# A nanobody against immunity protein 53 of a polymorphic toxin system

The target is immunity protein 53 of a polymorphic toxin system from the Chryseobacterium group.

Target sequence: MKLDIDIQNVIEFIIYSLPEDSILKCNLENISPGKWHSKAYYQFVDSTHANTPGSKWIFKENIILEHPKLGTLVLDILEKDQLGGIEFYELL

Starting nanobody, numbered sequentially along the chain: DVQLVESGGGLVQPGGSLRLSCAASGRTFSDYTMGWFRQAPGKEREFIGAISPGLGRTYYALSEYGRFTISRDNSKNTLYLQMNSLRPEDTAVYYCAATLLRYATLEQLYAYWGQGTLVTVSS

Folding the sequences together gives this model.
Amino acid sequence: MKLDIDIQNVIEFIIYSLPEDSILKCNLENISPGKWHSKAYYQFVDSTHANTPGSKWIFKENIILEHPKLGTLVLDILEKDQLGGIEFYELL
Amino acid sequence: DVQLVESGGGLVQPGGSLRLSCAASGRTFSDYTMGWFRQAPGKEREFIGAISPGLGRTYYALSEYGRFTISRDNSKNTLYLQMNSLRPEDTAVYYCAATLLRYATLEQLYAYWGQGTLVTVSS
Repeated sequence: MKLDIDIQNVIEFIIYSLPEDSILKCNLENISPGKWHSKAYYQFVDSTHANTPGSKWIFKENIILEHPKLGTLVLDILEKDQLGGIEFYELL
Repeated sequence: DVQLVESGGGLVQPGGSLRLSCAASGRTFSDYTMGWFRQAPGKEREFIGAISPGLGRTYYALSEYGRFTISRDNSKNTLYLQMNSLRPEDTAVYYCAATLLRYATLEQLYAYWGQGTLVTVSS
């Protein structure tokens, strides 16, 4: 099986799946491109100094979505409702 | 697969300290995110914190007050939970768990679990 994952399409799915008043939804509309960290993890925010004072990566919670083709998406949500990364559960 | 066994639980007085260990059997321990959960009597299991693969970045539940420290020793395939300034409300069965996800705070995201070790904090 070969998967050609279009991250922009995944972001659009996430936006569609979130409530209309979601702050995360707002933040996603202008999100900068990230990069693949592994075959199953796409990262938007540097986590080198995760969870330390002054870090951009202060982990808050996971949000789980079910994508019709890609299966379970695990969103790494940071403080201020920023998307840190997308974990592709089915590709682990 | 990985098999996990917790140890180090027991009876401790309030204000005391205890270190829990989680021994993992498996060749890829360093590839897993390792987490600690606990379940107090009559309550749902709750996330304490986790440590990511490799160099080991820790993250803790928002309710954590800095009394607990998670570490890992990849050469010994062992995860640790150092608990200080223990209180009676810390009484619970403590579980270690493993997942290939890098960041996971929900128990449904952890694929492998130990059987738990009881910690009782009482005078």

All structures and effects on binding described here come from computational prediction, and none from laboratory measurement.

## CDR3 and the target's strands

In step 1, with the starting design as the baseline, the CDR3 mutations R102G and Y103F sharply lower predicted affinity for the target. Originally, binder R102 lies against target H37 and Y41, and binder Y103 against target Y41, W57, F59 and D76. Both hydrogen-bond through the backbone to target E87, and Y103 also to target N62. The variant cannot be placed reliably. Glycine may loosen the loop, but its effect cannot be separated from the loss of the tyrosine hydroxyl.

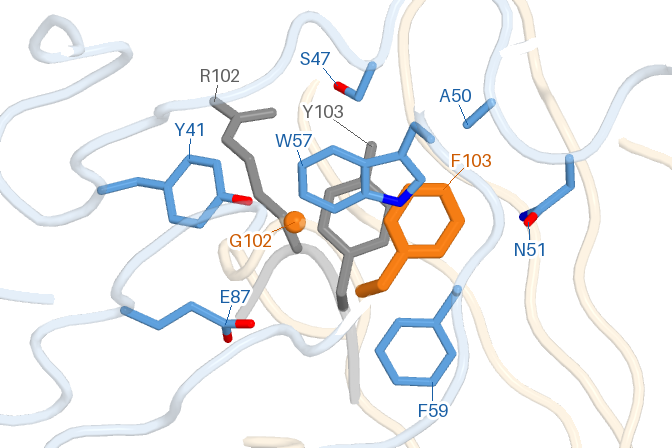
Y103F and R102G near target Y41, W57, F59 and E87, with old side chains in gray, new ones in orange and target residues in blue. Each close-up shows one of several predicted models, with close polar atoms joined by dashes; the text goes by what most predictions agree on, which may be fewer bonds.

Bearing L55E, L100R, Y103E and T105G in step 2, the binder is predicted to bind far less strongly. Binder L55, in CDR2, has no steady partner, whereas L100 touches target L92, and T105 rests on target F59 and hydrogen-bonds to target N62. No dependable binding mode emerges for the variant. One possible cause is repulsion between the new glutamate at 103 and target D76 and E87.

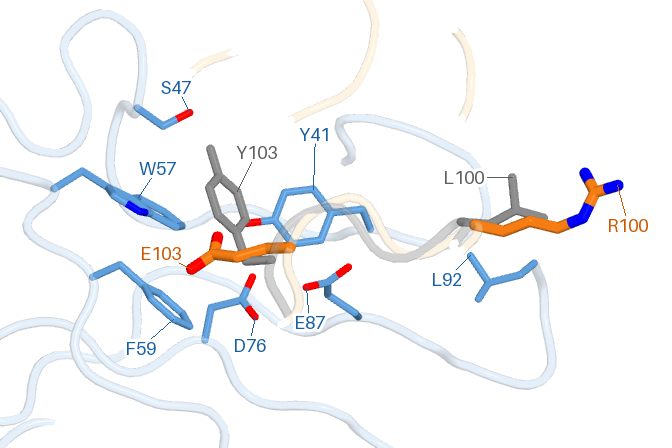
Y103E and L100R overlaid on the earlier pose, near target D76, E87 and L92.

Introducing L109N in step 3 greatly lowers the binder's computed affinity. The leucine, late in CDR3, covers target strand residues N62, I64 and V74, and without it the model finds no convincing complex. Asparagine is similar in size but polar, which suggests that this largely aliphatic patch needs a hydrophobic partner.

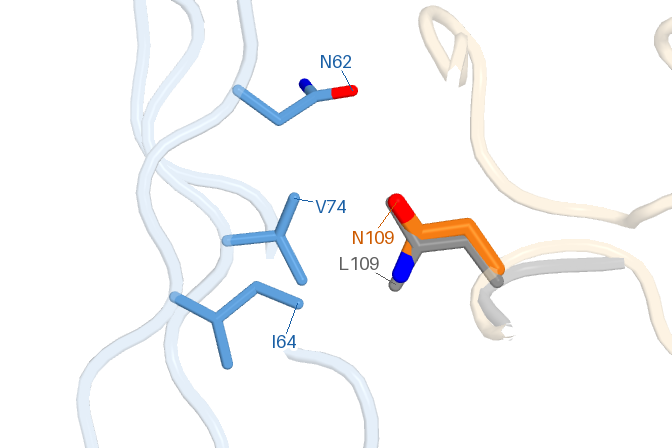
L109N overlaid on the earlier pose, beside target N62, I64 and V74.

In step 4, the Y103N variant is predicted to perform on par with the best design so far. Asparagine gives up the ring's contacts with target Y41 and W57, but keeps those with F59 and D76 and the backbone bonds to N62 and E87. It adds a hydrogen bond to target D76, while binder R57 loses its bond to the backbone of target T48. The gain may offset the losses, and an aromatic ring appears dispensable here. The starting design is retained.

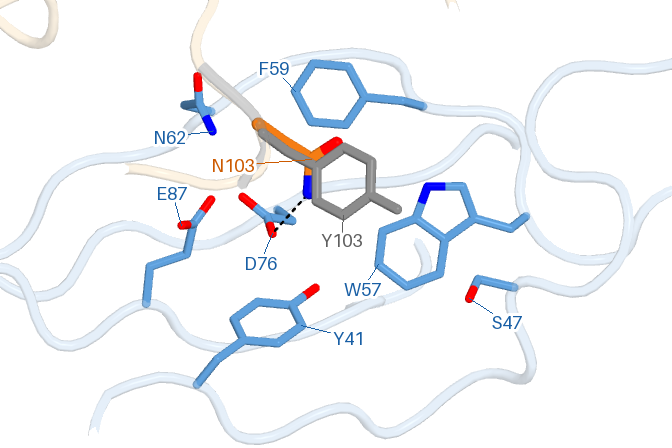
Y103N among target Y41, W57, F59, N62, D76 and E87.

Relative to that design, L100V in step 5 sharply lowers modelled affinity. Binder L100 touches only target L92, yet the valine variant has no reliable placement. A shorter, beta-branched side chain may fail to reach L92 or may disturb the CDR3 backbone, although the modest original contact does not explain so large a drop.

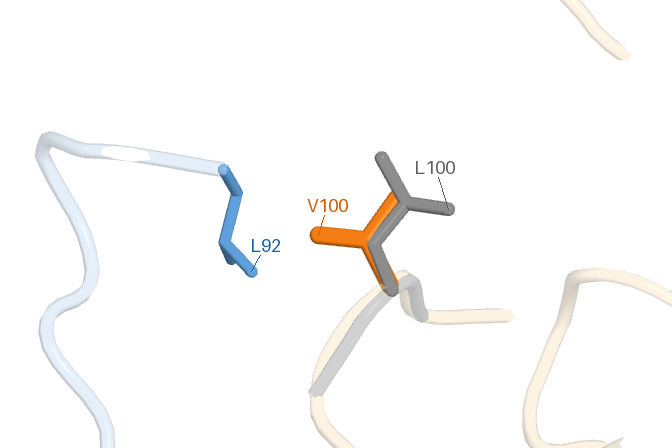
L100V overlaid on the earlier pose, next to target L92.

With L100G, L101I, T105V and L106G in step 6, the binder is expected to bind much less strongly. Binder L101 normally nestles among target V74, E87, Y89 and L92, while L100, T105 and L106 rest on target L92, F59 and I64, respectively. The variant's position is uncertain. The glycines remove nonpolar surface and isoleucine reshapes a closely surrounded side chain, so several causes are plausible.

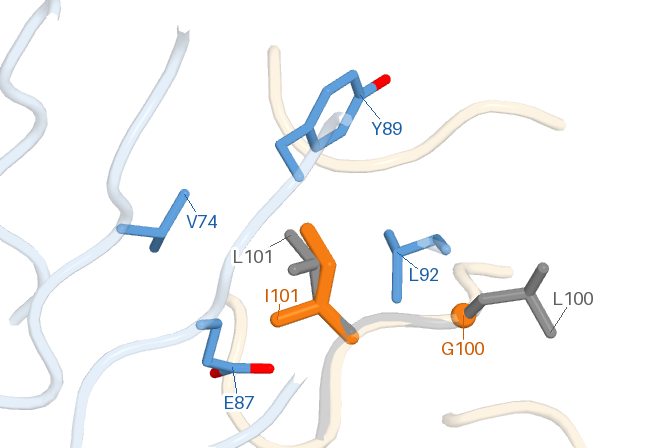
L101I and L100G overlaid on the earlier pose, with target V74, E87, Y89 and L92.

Introducing T58S, R102N, Y103H and Q108V in step 7 greatly reduces predicted affinity. Beforehand, the backbone of binder T58 bonds to target N51, Q108 leans on target I64, and R102 and Y103 meet the target's aromatic residues around Y41. The model yields no trustworthy complex afterward. As in step 1, positions 102 and 103 change together, which may unsettle their backbone bonds to target E87.

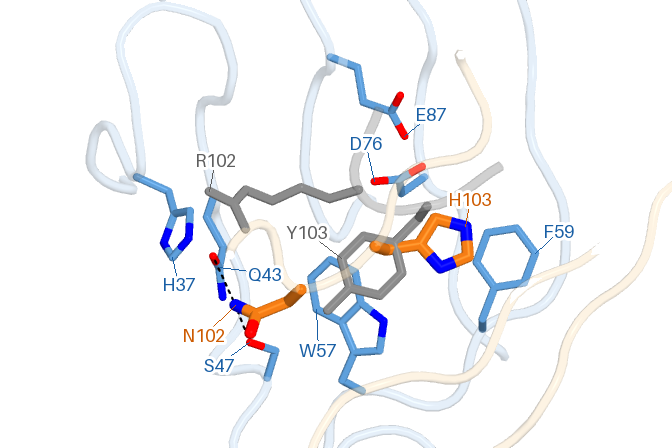
Y103H and R102N near target H37, W57, F59, D76 and E87.

In step 8, the variant with L100R and Q108I performs far worse in the prediction than the best design so far. The replaced residues contact target L92 and I64, respectively, and their successors cannot be located with confidence. Isoleucine would seem a reasonable partner for I64, so the contacts offer no clear explanation, and neither mutation is tested alone.

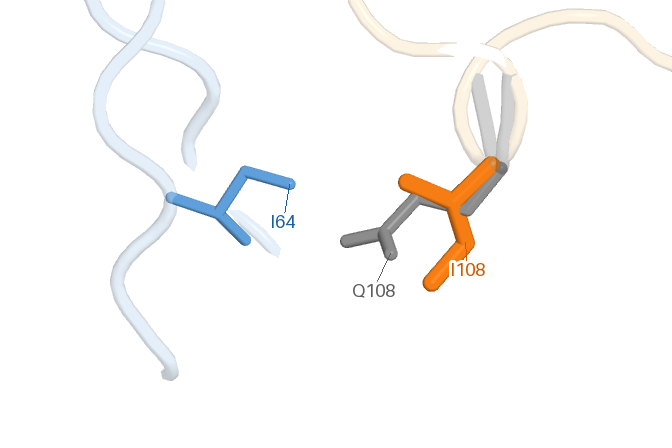
Q108I overlaid on the earlier pose, beside target I64.

## CDR2 and the neighboring CDR3 contacts

With the starting design still the baseline, R57K in step 9 leaves predicted affinity about the same. Binder R57, in CDR2, lies against target T48 and hydrogen-bonds to its backbone, whereas lysine only grazes target T48 and A50. The positive charge remains, and the lost bond appears to contribute little. The mutation is not carried forward.

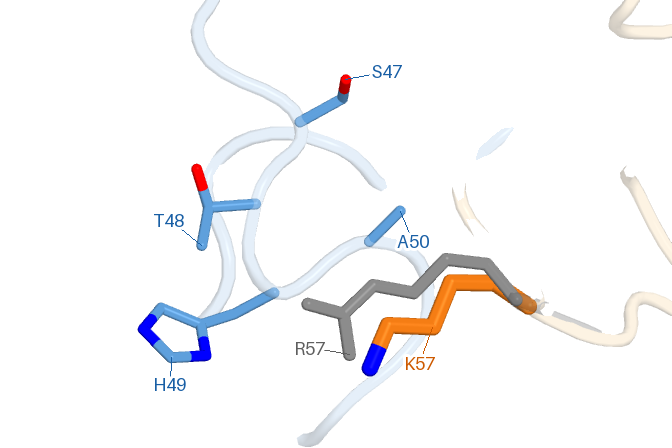
R57K beside target S47, T48, H49 and A50.

Carrying T58F, L100F, R102K and Y103R in step 10, the binder is modelled to bind far more weakly. The original residues span the site from target N51 through Y41 and F59 to L92, and the variant adopts no well-defined position. Arginine at 103 could in principle pair with target D76, but the set also adds bulky rings at 58 and 100, and the cause remains unresolved.

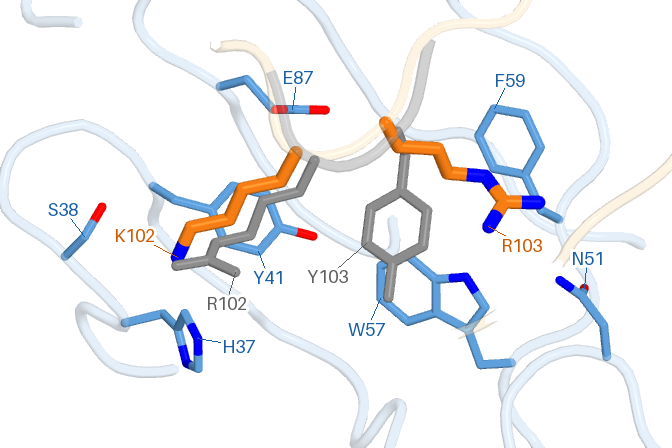
Y103R and R102K overlaid on the earlier pose, near target H37, Y41, W57, F59 and E87.

Introducing L55G, L100R, Y103N and L106S in step 11 lowers computed affinity. Binder position 55 still has no steady partner, R100 only brushes target L92, and S106 loses the leucine's contact with target I64. Binder N103 bonds to target D76 and N62 but lacks the backbone bond to E87, and binder R57 loses its bond to target T48. Since Y103N alone is neutral, the decline probably involves the other mutations, perhaps through poorer coverage of I64 and L92.

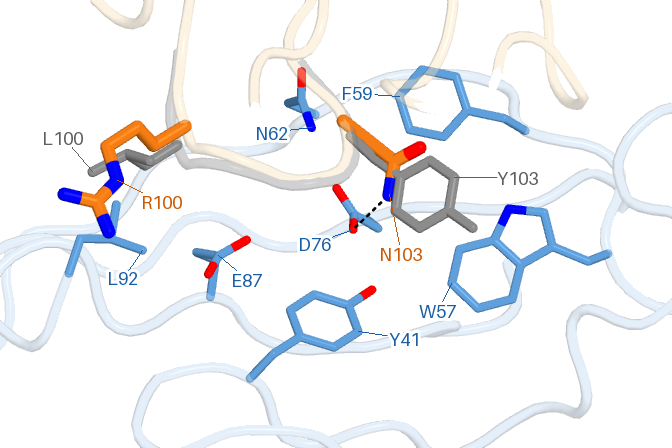
Y103N and L100R with target F59, N62, D76, E87 and L92.

## Around target N62 and Y89

In step 12, the T105A variant is predicted to perform better than the starting design and becomes the best design so far. Alanine keeps the contact with target F59 and the backbone bond to target N62, losing only the threonine's side-chain bond to N62. That bond is apparently unnecessary. A methyl group may fit more easily or avoid the cost of taking a hydroxyl out of water, but the contacts alone do not account for the gain.

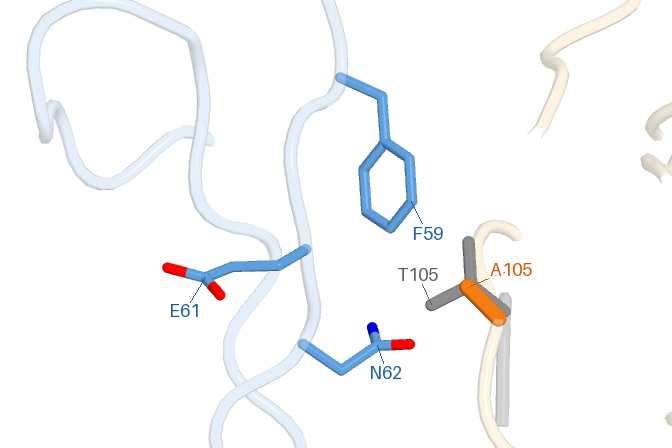
T105A beside target F59, E61 and N62.

With the T105A design as the baseline, L101N and R102Q in step 13 sharply lower predicted affinity. Binder L101 sits among target V74, E87, Y89 and L92, and R102 lies on target Y41 with its backbone bonded to E87. No reliable complex forms in the model after the change. A polar amide probably suits the leucine's mostly nonpolar surroundings poorly, although R102Q may contribute.

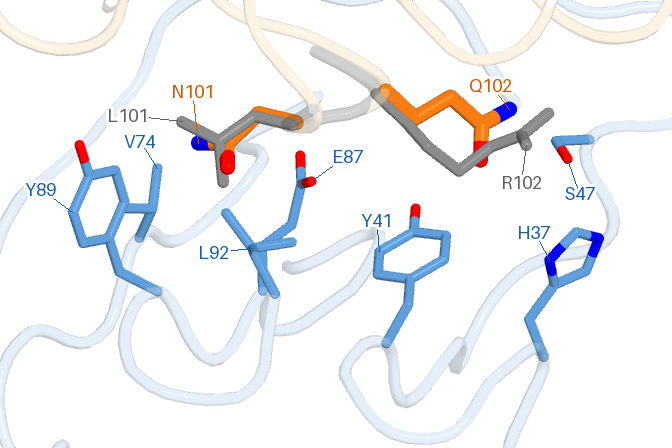
L101N and R102Q overlaid on the earlier pose, with target Y41, V74, E87, Y89 and L92.

Bearing R57N and L101K in step 14, the binder is expected to bind far less strongly. In the T105A design, binder R57 touches target A50 and L101 fills the site between target V74 and L92, but the variant's contacts are uncertain. Although target E87 is close enough to suggest a salt bridge, burying a lysine charge there plausibly costs more than it returns. R57N cannot be excluded as a cause.

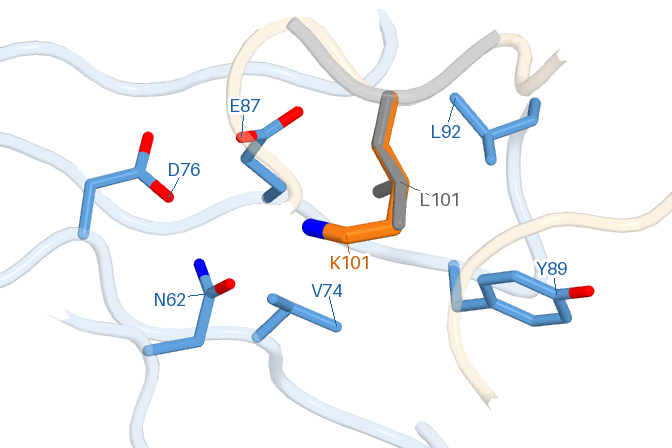
L101K overlaid on the earlier pose, among target V74, D76, E87, Y89 and L92.

Introducing T58P, L100R, Y103N and A111D in step 15 raises predicted affinity, and all four are carried forward. Binder D111 forms a hydrogen bond to target Y89, where alanine has no steady contact. R100 maintains contact with target L92, presumably through its long aliphatic stem. N103 gives up target W57 but bonds to D76 and keeps its backbone bonds to N62 and E87.

In CDR2, P58 only skims target N51, as threonine does in the preceding design. Its neighbor R57, however, gains backbone hydrogen bonds to target A50 and N51 and settles against N51, possibly because proline stiffens the loop. L100R and Y103N also occur in the weaker predicted binder of step 11, so the accompanying residues matter, and no single mutation can be credited.

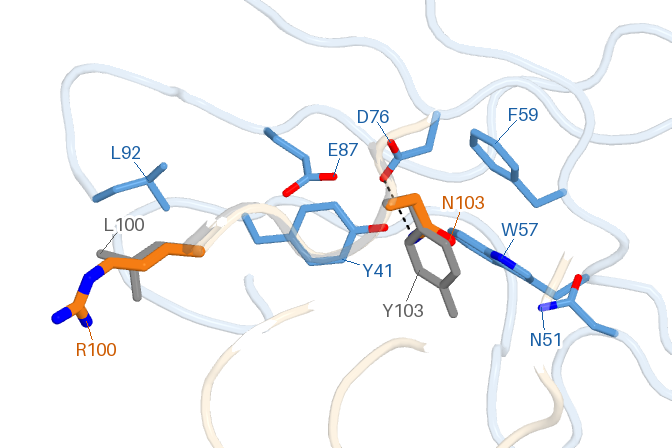
Y103N and L100R near target W57, F59, D76, E87 and L92.

## The CDR2 edge and the center of CDR3

In step 16, the variant with P53W, L55G, P58T and A105T is computed to perform far worse than the best design so far. Binder P53 and L55 have no steady target contact, P58 lightly touches target N51, and A105 meets target F59 and N62. The variant has no dependable placement. Restoring T105 reverses the favorable mutation of step 12, while removing two prolines and adding a glycine may make CDR2 too flexible.

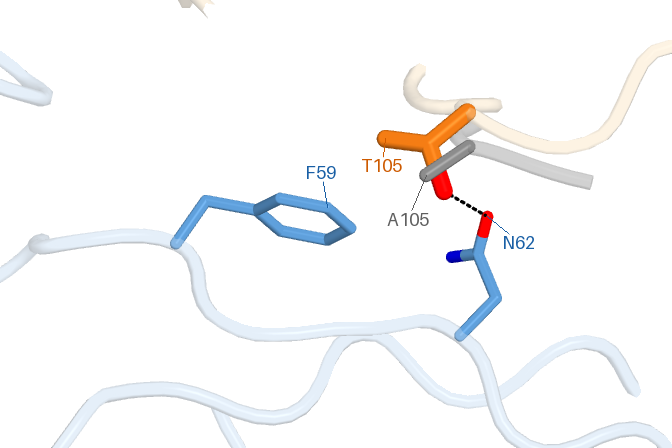
A105T beside target F59 and N62.

Relative to the step 15 design, G56E and R57F in step 17 raise modelled affinity, and both are kept. Binder G56 grazes target T48 and A50, whereas E56 has no steady partner. F57 retains the backbone bond to target N51 and the contact with T52, but loses the arginine's backbone bond to A50 and its packing against N51. The ring may suit target T52 better, and binder L55 now rests on target A50. These shifts do not clearly explain the gain or assign it to either mutation.

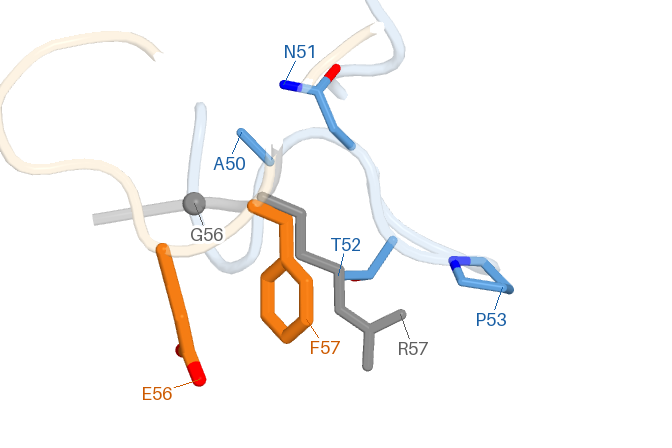
R57F and G56E beside target A50, N51, T52 and P53.

With P58K, L101V, N103G and A104R in step 18, the binder is predicted to bind much less strongly. Binder P58 and A104 make only glancing contact with target N51 and N62, respectively, while L101 occupies the site by target V74 and N103 bonds to target D76. The variant cannot be positioned with confidence. Valine may underfill the leucine's site, glycine cannot supply the side-chain bond to D76, and arginine may crowd N62, but these effects are not separated.

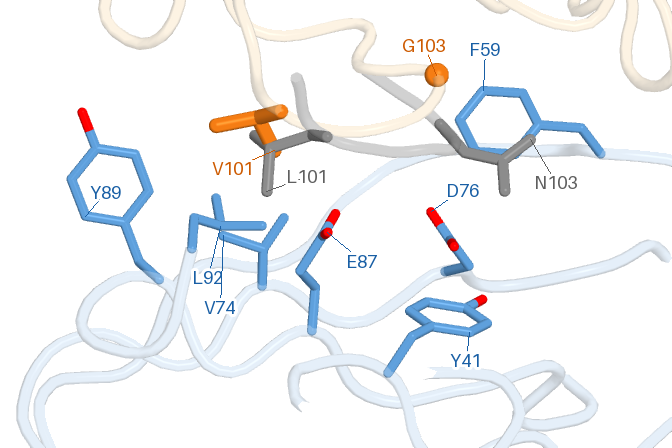
N103G and L101V among target F59, V74, D76, E87, Y89 and L92.

## The whole interface

The best design overall is that of step 17, which carries G56E, R57F, T58P, L100R, Y103N, T105A and A111D. It is predicted to bind far better than the starting nanobody, and its interface is modelled with confidence.

Final sequence: DVQLVESGGGLVQPGGSLRLSCAASGRTFSDYTMGWFRQAPGKEREFIGAISPGLEFPYYALSEYGRFTISRDNSKNTLYLQMNSLRPEDTAVYYCAATRLRNAALEQLYDYWGQGTLVTVSS

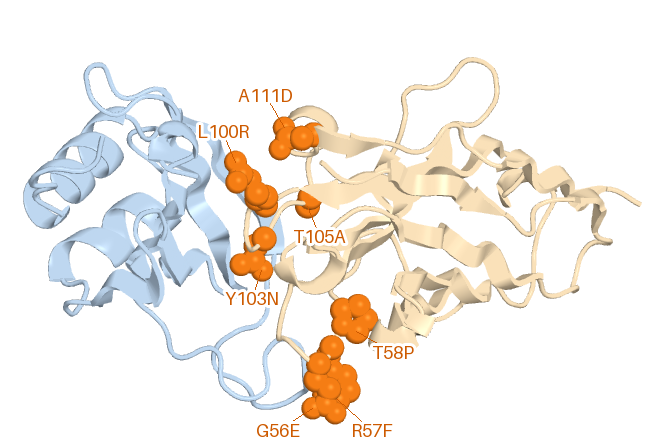
The final complex, with the target in pale blue, the binder in pale orange and the side chains that differ from the start as orange spheres.

The predictions favor a binder whose CDR3 covers the target's nonpolar surface with leucines: L101 against V74, Y89 and L92, L109 against I64 and V74, and L106 against I64. The evidence is most direct for L109, since the others change only in combinations. Binder position 100 appears to need a long side chain to reach target L92, either leucine or, in a suitable background, arginine.

In the middle of CDR3, the favored designs keep backbone hydrogen bonds from binder positions 102, 103 and 105 to target E87 and N62, with R102 lying on target Y41. Position 103 accepts tyrosine or an asparagine that bonds to target D76, and position 105 does better with alanine than threonine. At the edges, binder D111 bonds to target Y89, and F57, flanked by E56 and P58, engages target N51 and T52, although each of these is supported only as part of a group. Binder Y59 and framework L62 rest on target F59 and K60 and remain untested.

The predictions disfavor asparagine at binder position 109 and valine at 100. On the weaker evidence of combined mutations, they also argue against replacing L101 or R102, shortening L106, placing a charge at 103, or introducing glycine into the contacting stretch of CDR3.